# Holliday Junction Resolvase: A Binder Seminar in Single Steps

Our target today is a Holliday junction resolvase, possibly one domain of it.

Target sequence: MTKSRAKGARAELEFAGLCFDNLGIKVERNLEQSRAGGHDLIGLVGWAPEVKARADIPGRSELLSMWAQTLDQANRASAKPVLAVKVNRRGWTIYVDLADLNDSWQRCKSWAAIEPEDFFQLVREGM

Starting binder, the first parent sequence: MSEELIKKMKKVAKIVEKAMKEPEGGLSEEDLKEIKKIISSMSPEDKKIFEEEVKKAKKGFKKRGKNQLKVVESILKNQ

No laboratory affinity measurements support what follows: the structures and the outcomes alike are computed predictions.

## Trial 1: Glu24 to Lys, Leu27 to Ser, Arg64 to Tyr

Two of these replacements sit in the binder's loop before helix 2. Glu24 only grazes the target's Lys26. Leu27 does more: its backbone hydrogen-bonds with the backbones of target Gly24 and Lys26, and its side chain rests on target Ile25. The third, Arg64 in helix 4, lies against target Phe20.

With the parent sequence as the baseline, the three replacements together are predicted to lower affinity for the target. The model no longer settles on a reliable bound arrangement, so there are no new contacts to read. Ser is smaller and more polar than Leu, which may cost the packing on Ile25, but the trial can't separate the three. The parent sequence stays.

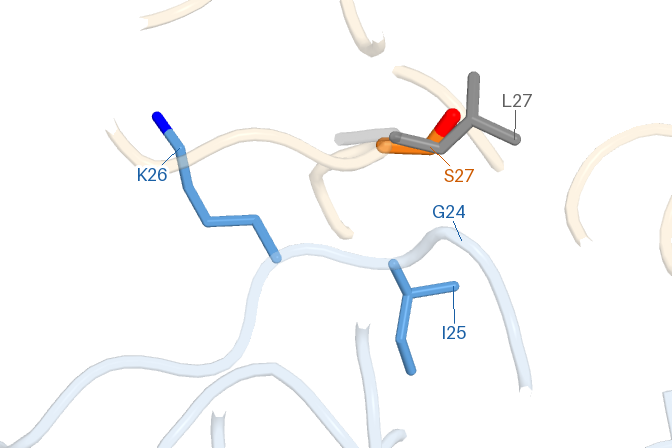
Close-up of Leu27 to Ser with target residues Gly24, Ile25 and Lys26; the old side chain is gray, the new one orange and the target blue. These views use one predicted model apiece and draw its polar contacts as dashes; the text goes by what most predictions agree on, which may be fewer bonds.

## Trial 2: Ala13 to Ser, Asn67 to Phe, Ser74 to Arg

Ala13, in helix 1, has no steady contact with the target. Asn67 and Ser74 are both in helix 4. The side chain of Asn67 hydrogen-bonds to the backbone of target Asp21 and packs against target Asn22; that of Ser74 hydrogen-bonds to the backbone of target Arg124 and packs there too.

Introduced into the binder, this trio gives a predicted affinity that is severely compromised. No dependable placement at the interface emerges. One plausible contribution is charge: Arg74 puts a second positive group beside target Arg124. The parent sequence is unchanged.

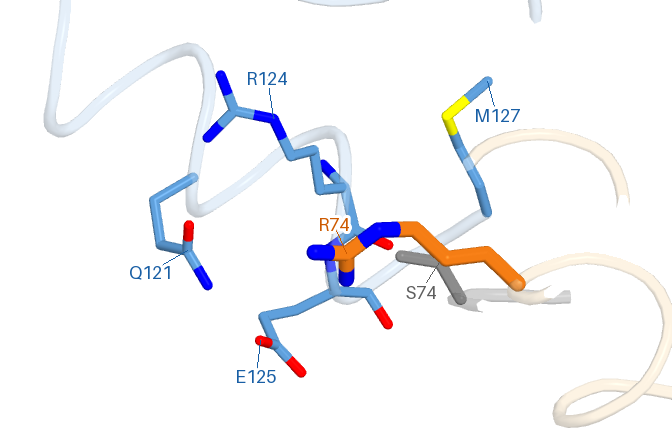
Close-up of Ser74 to Arg, with target residues Gln121, Arg124, Glu125 and Met127.

## Trial 3: Glu29 to Gly, Lys36 to Arg, Arg64 to Tyr

Glu29 and Lys36 belong to helix 2. Glu29 packs against target Val45, while Lys36 just brushes target Met127. Arg64 is the helix 4 residue lying on target Phe20.

The triple variant's grip on the target is, by prediction, far looser than before. Its bound structure can't be modelled with confidence. Gly has no side chain to cover Val45, which may be part of the loss. We keep the same parent sequence.

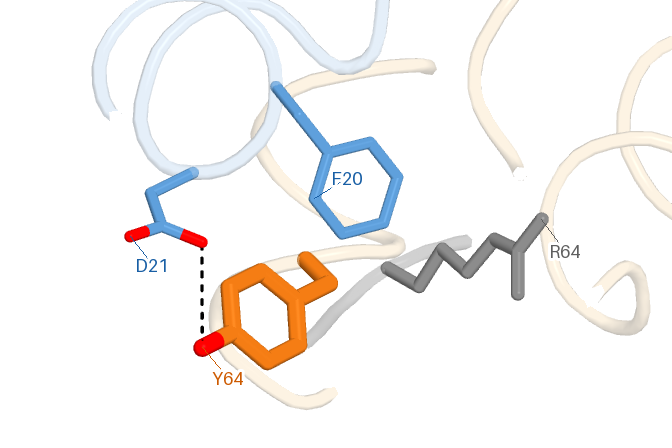
Close-up of Arg64 to Tyr, with target residues Phe20 and Asp21.

## Trial 4: Leu27 to Asn, Ser74 to Glu

Here are two residues we know. Leu27 pairs its backbone with target Gly24 and Lys26 and covers Ile25; Ser74 hydrogen-bonds to the backbone of target Arg124.

For the double variant, we'd expect binding to be far weaker than the parent's. Again the prediction yields no trustworthy interface. Glu74 would bring a negative charge near the positive Arg124, so charge alone doesn't account for the result; its greater size compared with Ser may matter more. Neither replacement is carried forward.

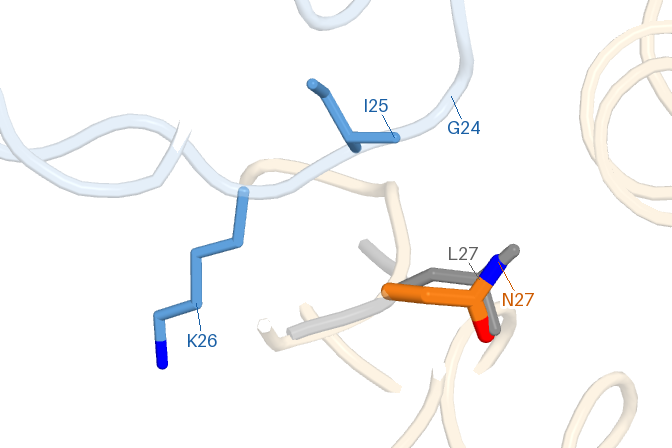
Close-up of Leu27 to Asn, laid onto the earlier design's pose, with target residues Gly24, Ile25 and Lys26.

## Trial 5: Gly25 to Ala, Asn67 to Phe

Gly25, in the loop, lightly touches target Phe20 and Lys26. Asn67 provides the hydrogen bond to the backbone of target Asp21 and the packing on Asn22.

With the parent sequence as the baseline, this pair is predicted to lower affinity for the target sharply. No firm set of contacts survives in the model. Phe is bulky and can't replace the hydrogen bond made by Asn's side chain, a likely handicap, though Ala25 may share the blame. The parent sequence stands.

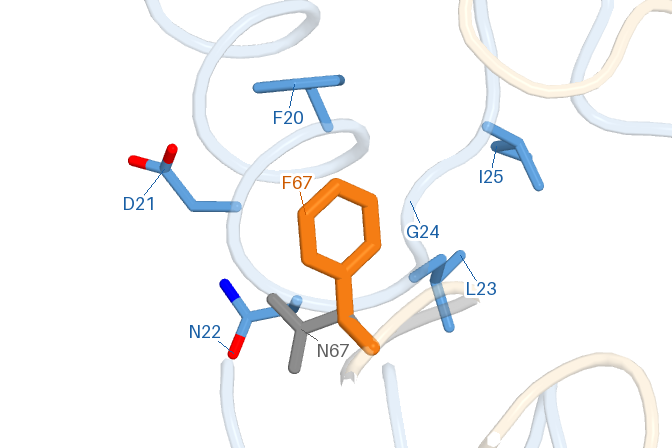
Close-up of Asn67 to Phe, laid onto the earlier design's pose, with target residues Phe20, Asp21, Asn22, Leu23, Gly24 and Ile25.

## Trial 6: Ser28 to Glu, Arg64 to Val, Ser74 to Tyr

Ser28, at the end of the loop, makes slight contact with target Lys26. Arg64 packs on target Phe20, and Ser74 bonds to the backbone of Arg124 while packing on that residue.

Introduced into the binder, the three replacements give a predicted affinity that is badly compromised. The computed complex is too uncertain to interpret. Tyr is much larger than Ser, so crowding near Arg124 is a reasonable suspicion. The parent sequence remains as it was.

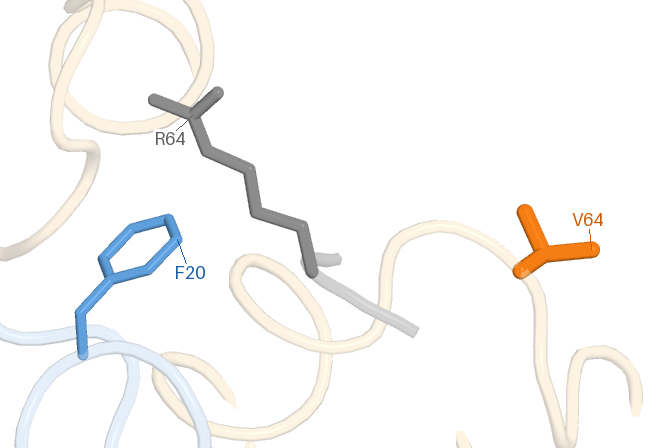
Close-up of Arg64 to Val, laid onto the earlier design's pose, with target residue Phe20.

## Trial 7: Glu22 to Asp, Lys70 to Glu, Ile75 to Thr

Glu22, in the loop, has no lasting target contact. The other two are in helix 4: Lys70 packs against target Arg124, and Ile75 against target Met127.

The triple variant's grip on the target is predicted to be much looser than before. We get no reliable view of the new side chains at the interface. Thr is smaller and more polar than Ile, which probably suits Met127 less well. Glu70 would be opposite in charge to Arg124, so its part is unclear. All three are set aside.

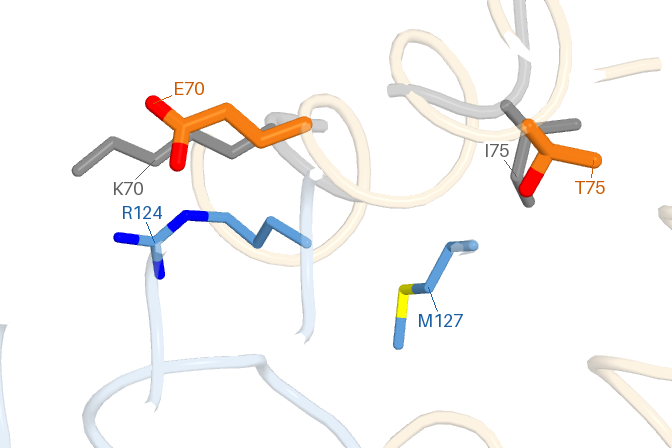
Close-up of Lys70 to Glu and Ile75 to Thr, with target residues Arg124 and Met127.

## Trial 8: Leu27 to Thr, Glu29 to Tyr, Asn78 to Asp

Leu27 brings its backbone pairing and its cover over Ile25; Glu29 packs on target Val45. Near the end of helix 4, the side chain of Asn78 hydrogen-bonds to the backbones of target Glu125 and Met127, and also packs on Met127.

For this variant, we'd expect binding to be far weaker than the parent's. The predicted pose is not one to trust. Asp78 introduces a negative charge close to target Glu125, a possible source of repulsion. The parent sequence doesn't move.

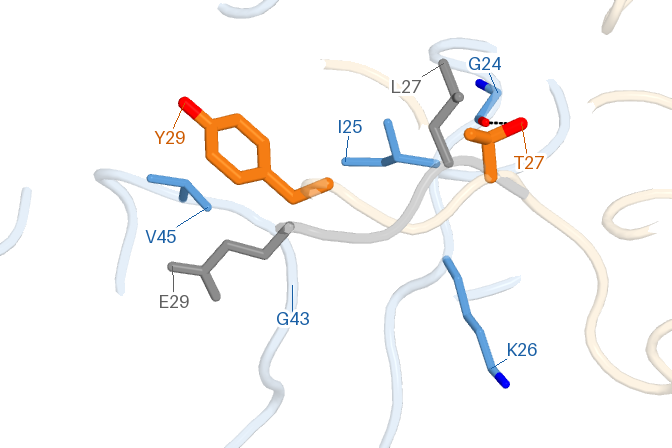
Close-up of Leu27 to Thr and Glu29 to Tyr, with target residues Gly24, Ile25, Lys26, Gly43 and Val45.

## Trial 9: Ser28 to Gln, Leu32 to Val, Ser74 to Asp

Ser28 brushes target Lys26, and Leu32, in helix 2, has only light contact with target Ile25. Ser74 is the more engaged residue, with its hydrogen bond to the backbone of Arg124.

With the parent sequence as the baseline, these three replacements are predicted to lower affinity for the target by a wide margin. The model offers no settled interface. Asp is only modestly larger than Ser, but it is charged, and either difference could disturb this spot. We return to the same parent sequence.

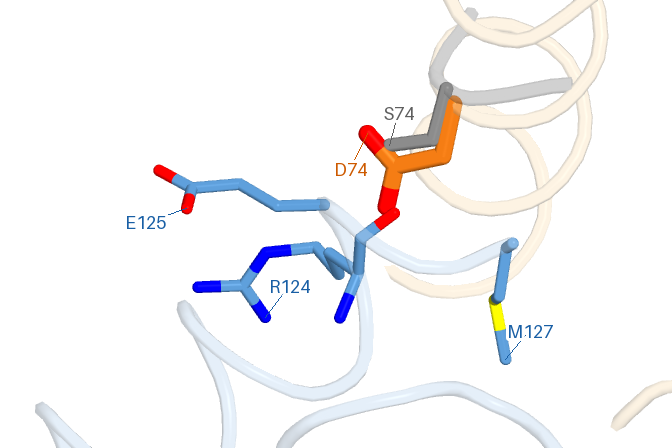
Close-up of Ser74 to Asp, laid onto the earlier design's pose, with target residues Arg124, Glu125 and Met127.

## Trial 10: Met20 to Arg, Gln68 to Met

Met20, in helix 1, makes no steady contact with the target. Gln68, in helix 4, packs against target Gly24.

Introduced into the binder, the pair gives an affinity that is predicted to be improved. Arg20 still has no steady target contact, and Met68 still packs on Gly24. Met is less polar than Gln, which may favor that packing, but the two replacements aren't tested apart. Both are carried forward: the parent sequence now has Arg20 and Met68.

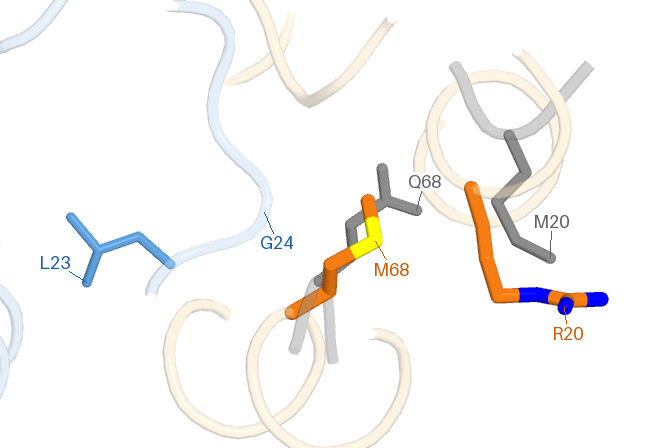
Close-up of Gln68 to Met and Met20 to Arg, with target residues Leu23 and Gly24.

## Trial 11: Gly26 to Tyr, Asn67 to Val, Asn78 to Glu

Gly26, in the loop, lightly touches target Phe20, Gly24, Ile25 and Lys26. Asn67 and Asn78 each hydrogen-bond through their side chains to the target's backbone, at Asp21 for the first and at Glu125 and Met127 for the second.

The triple variant's grip on the target is, by prediction, far looser than before. No convincing bound form appears. Val can't make the side-chain hydrogen bond that Asn67 does, which may account for part of the drop. The parent sequence from Trial 10 stays.

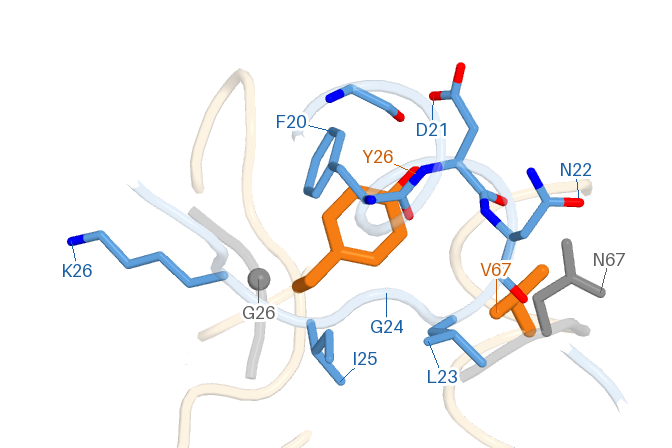
Close-up of Asn67 to Val and Gly26 to Tyr, laid onto the earlier design's pose, with target residues Gly17, Phe20, Asp21, Asn22, Leu23, Gly24, Ile25 and Lys26.

## Trial 12: Leu27 to Val, Leu32 to Ile, Arg64 to Leu

All three replacements are nonpolar. Leu27 covers target Ile25 as well as pairing through its backbone, Leu32 touches Ile25 lightly, and Arg64 packs on target Phe20.

For this variant, we'd expect binding to be far weaker than the parent's. The modelled interface can't be relied on. Val is smaller than Leu and may cover Ile25 less fully, but that is a modest change for so large a drop, and the contacts don't explain the rest. Nothing is carried forward.

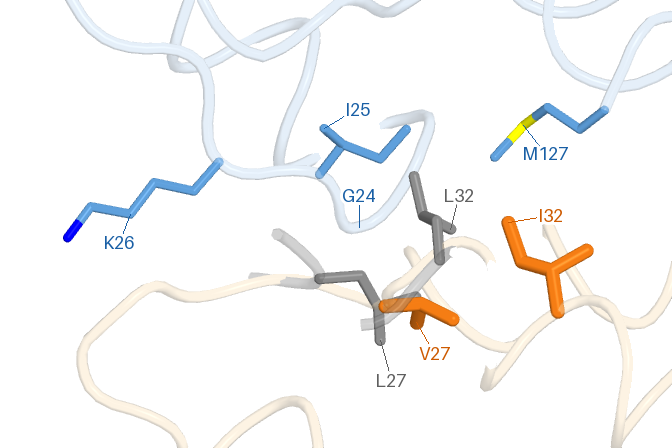
Close-up of Leu27 to Val and Leu32 to Ile, with target residues Gly24, Ile25, Lys26 and Met127.

## Trial 13: Gly26 to Asp, Asn67 to Asp, Asn78 to Asp

Now three acids arrive at once. Gly26 has its light touches around target Gly24 to Lys26, and the two Asn residues have their hydrogen bonds to the target's backbone.

With the parent sequence as the baseline, the three Asp replacements are predicted to lower affinity for the target severely. The computed arrangement is left unresolved. Asp67 and Asp78 would sit near target Asp21 and Glu125, so repulsion between like charges is a fair inference. The parent sequence is kept.

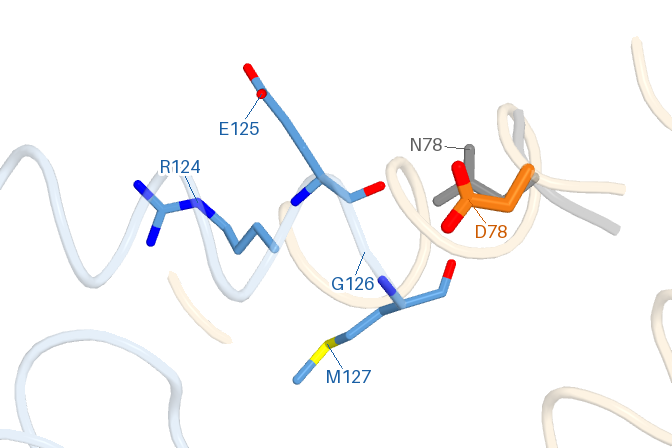
Close-up of Asn78 to Asp, laid onto the earlier design's pose, with target residues Arg124, Glu125, Gly126 and Met127.

## Trial 14: Leu27 to His, Ser74 to Asn

Leu27 holds target Ile25 and the neighboring backbone; Ser74 holds the backbone of target Arg124.

Introduced into the binder, this pair gives a predicted affinity that is heavily compromised. There is no clear pose from which to read replacement contacts. His is more polar than Leu and probably a poorer match for Ile25. Asn, though uncharged and polar like Ser, is larger. The parent sequence holds.

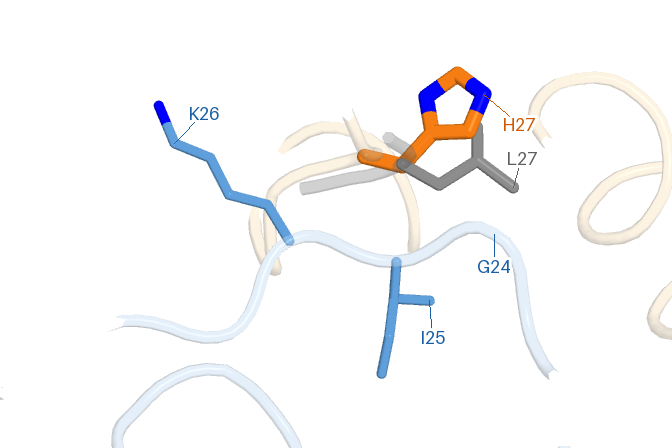
Close-up of Leu27 to His, with target residues Gly24, Ile25 and Lys26.

## Trial 15: Glu51 to Leu, Arg64 to Pro, Val71 to Ile

Glu51, in helix 3, has no steady target contact. In helix 4, Arg64 packs on target Phe20, and Val71 packs on target Leu23, Arg124 and Met127.

The triple variant's grip on the target is predicted to be tighter than before. Leu51 remains without steady contact, Pro64 still packs on Phe20, and Ile71 keeps all three of Val71's partners. Elsewhere, Ile75 loses its packing on Met127. Ile is slightly larger than Val and just as nonpolar, which may help, though no single replacement can claim the gain. All three join the parent sequence.

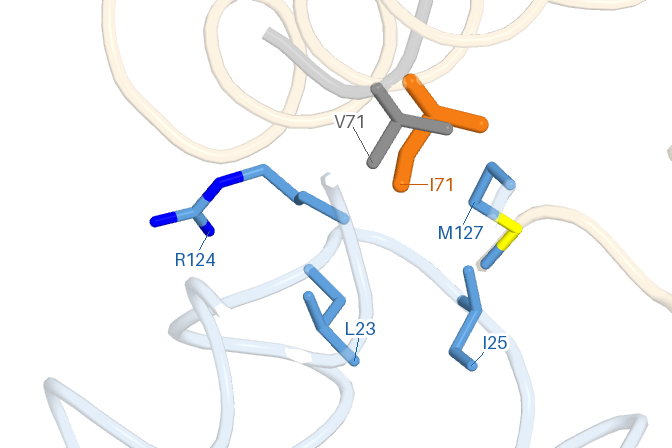
Close-up of Val71 to Ile, with target residues Leu23, Ile25, Arg124 and Met127.

## Trial 16: Gly25 to Glu, Leu27 to Phe, Leu32 to Asn

Gly25 grazes target Phe20 and Lys26. Leu27 has its familiar backbone pairing and its place on Ile25, which Leu32 also touches lightly.

For this variant, we'd expect binding to be far weaker than the parent's. Confidence in the bound structure disappears. Phe is nonpolar like Leu but larger, so it may not fit the same space. The parent sequence from Trial 15 remains.

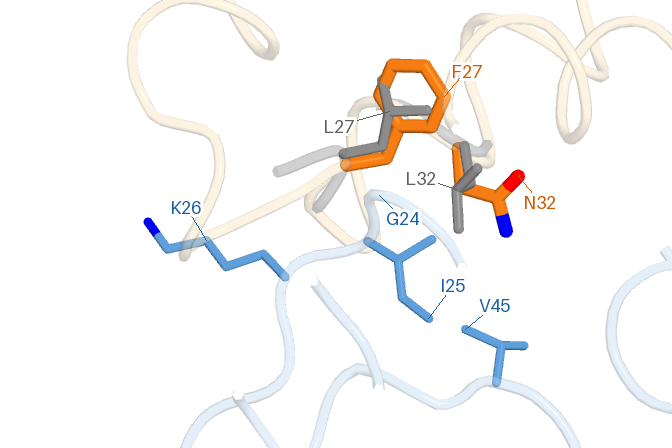
Close-up of Leu27 to Phe and Leu32 to Asn, laid onto the earlier design's pose, with target residues Gly24, Ile25, Lys26 and Val45.

## Trial 17: Lys11 to Ala, Asn67 to Gln, Ile75 to Met

Lys11, in helix 1, has no steady target contact. In the current parent, Asn67 hydrogen-bonds to the backbones of target Asp21 and Asn22 and packs on Asn22 and Leu23. Ile75 now only skims target Met127.

With the parent sequence as the baseline, the three replacements are predicted to raise affinity for the target. Ala11 stays out of steady contact. Gln67 keeps the hydrogen bond to Asn22 and the packing, but not the bond to Asp21. Met75 packs properly on Met127, perhaps because its side chain is longer. The credit is shared, and all three are carried forward.

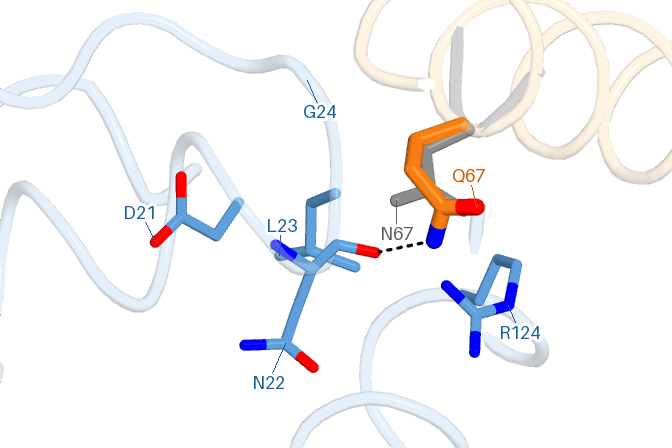
Close-up of Asn67 to Gln, with target residues Asp21, Asn22, Leu23, Gly24 and Arg124.

## Trial 18: Gly26 to Ser, Asn78 to Leu

Gly26 has its light contacts with target Phe20, Gly24, Ile25 and Lys26. Asn78 hydrogen-bonds to the backbones of target Glu125 and Met127 and packs on Met127.

Introduced into the binder, this pair gives a predicted affinity that is profoundly compromised. The model finds no secure footing on the target. Leu is close to Asn in size but can't form side-chain hydrogen bonds, a probable weakness here. The parent sequence from Trial 17 stands.

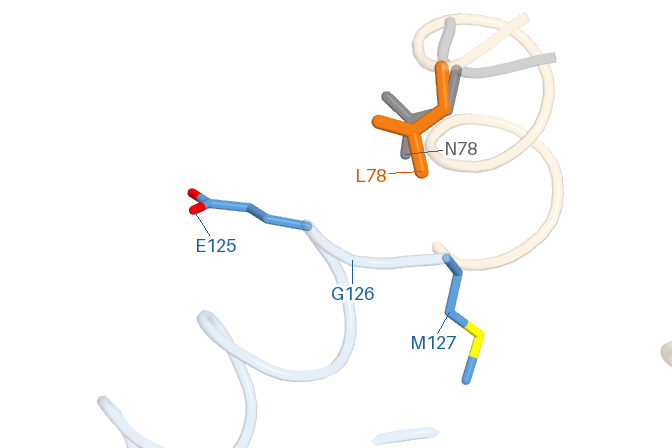
Close-up of Asn78 to Leu, laid onto the earlier design's pose, with target residues Glu125, Gly126 and Met127.

## Trial 19: Glu22 to Asp, Glu24 to Lys, Lys37 to Glu

These replacements all change the binder's edge. Glu22, in the loop, and Lys37, in helix 2, lack steady target contact; Glu24 just touches target Lys26.

The triple variant's grip on the target is predicted to be about the same as before, neither clearly tighter nor looser. Asp22 gains a faint touch on Lys26, Lys24 keeps one, and Glu37 has none. With contacts this slight, a small effect is unsurprising. The parent sequence is retained.

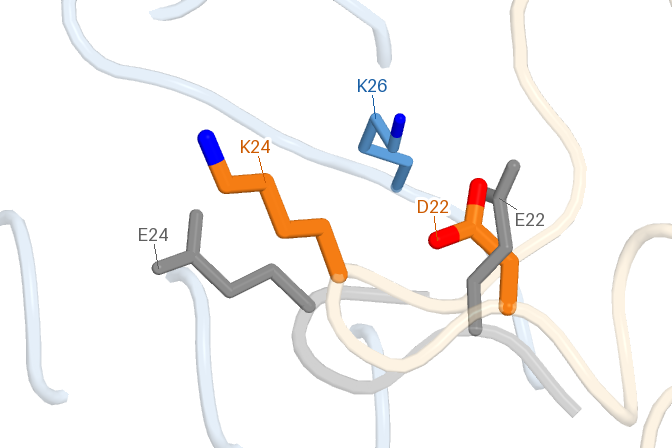
Close-up of Glu24 to Lys and Glu22 to Asp, with target residue Lys26.

## The selected design

The overall best is the parent sequence from Trial 17. It carries Ala11, Arg20, Leu51, Pro64, Gln67, Met68, Ile71 and Met75, and its predicted affinity is far better than the starting design's.

Final binder sequence: MSEELIKKMKAVAKIVEKARKEPEGGLSEEDLKEIKKIISSMSPEDKKIFLEEVKKAKKGFKKPGKQMLKIVESMLKNQ

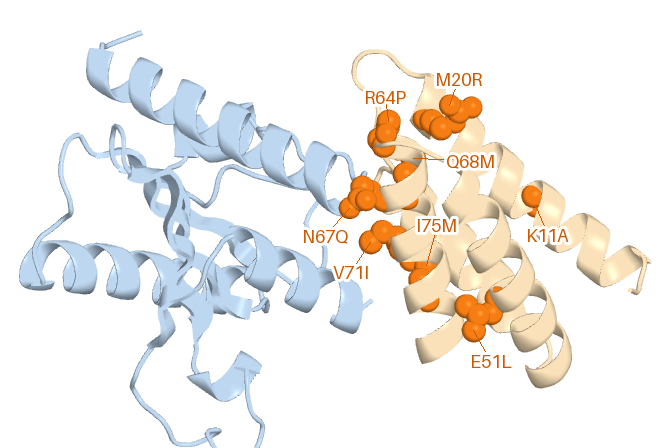
The whole final complex, with the target pale blue, the binder pale orange and the side chains that differ from the start shown as orange spheres.

## What this target wants from a binder

The predictions favor a loop and a helix working together. In the loop, Leu27 pairs with the target's backbone and covers Ile25. Ser, Asn, Thr, Val, His and Phe all accompany losses there, so Leu is the safest choice, although none was tried alone. Gly25 and Gly26 are also best left alone: every side chain added there coincides with a large loss, always in company.

Helix 4 carries most of the remaining interface. Position 67 seems to want an uncharged side chain that can hydrogen-bond: Asn and Gln both work, while Phe, Val and Asp appear only in losing combinations. Asn78 has a similar role near Glu125 and Met127, and Asp, Glu and Leu all fare badly there in combination. Ser74 looks best kept small, since every replacement tried was larger and came with a loss.

Between these polar anchors, nonpolar packing is favored: Met68 on Gly24, Ile71 on Leu23 and Met127, and Met75 on Met127. Position 64 is harder to read. Pro belongs to an improved combination, while Tyr, Val and Leu belong to failed ones, so being nonpolar isn't enough to predict success. Lys70 on Arg124 and Glu29 on Val45 are sensibly retained, on thinner evidence.

What to avoid, then, is bulk at Ser74, acids at 67 and 78, and the loss of hydrogen-bonding side chains at those same two positions. The outer edge near Lys26 looks more forgiving, at least for the changes at 22 and 24. The gains came in groups, so the share owed to each replacement, including those that never touch the target, remains open.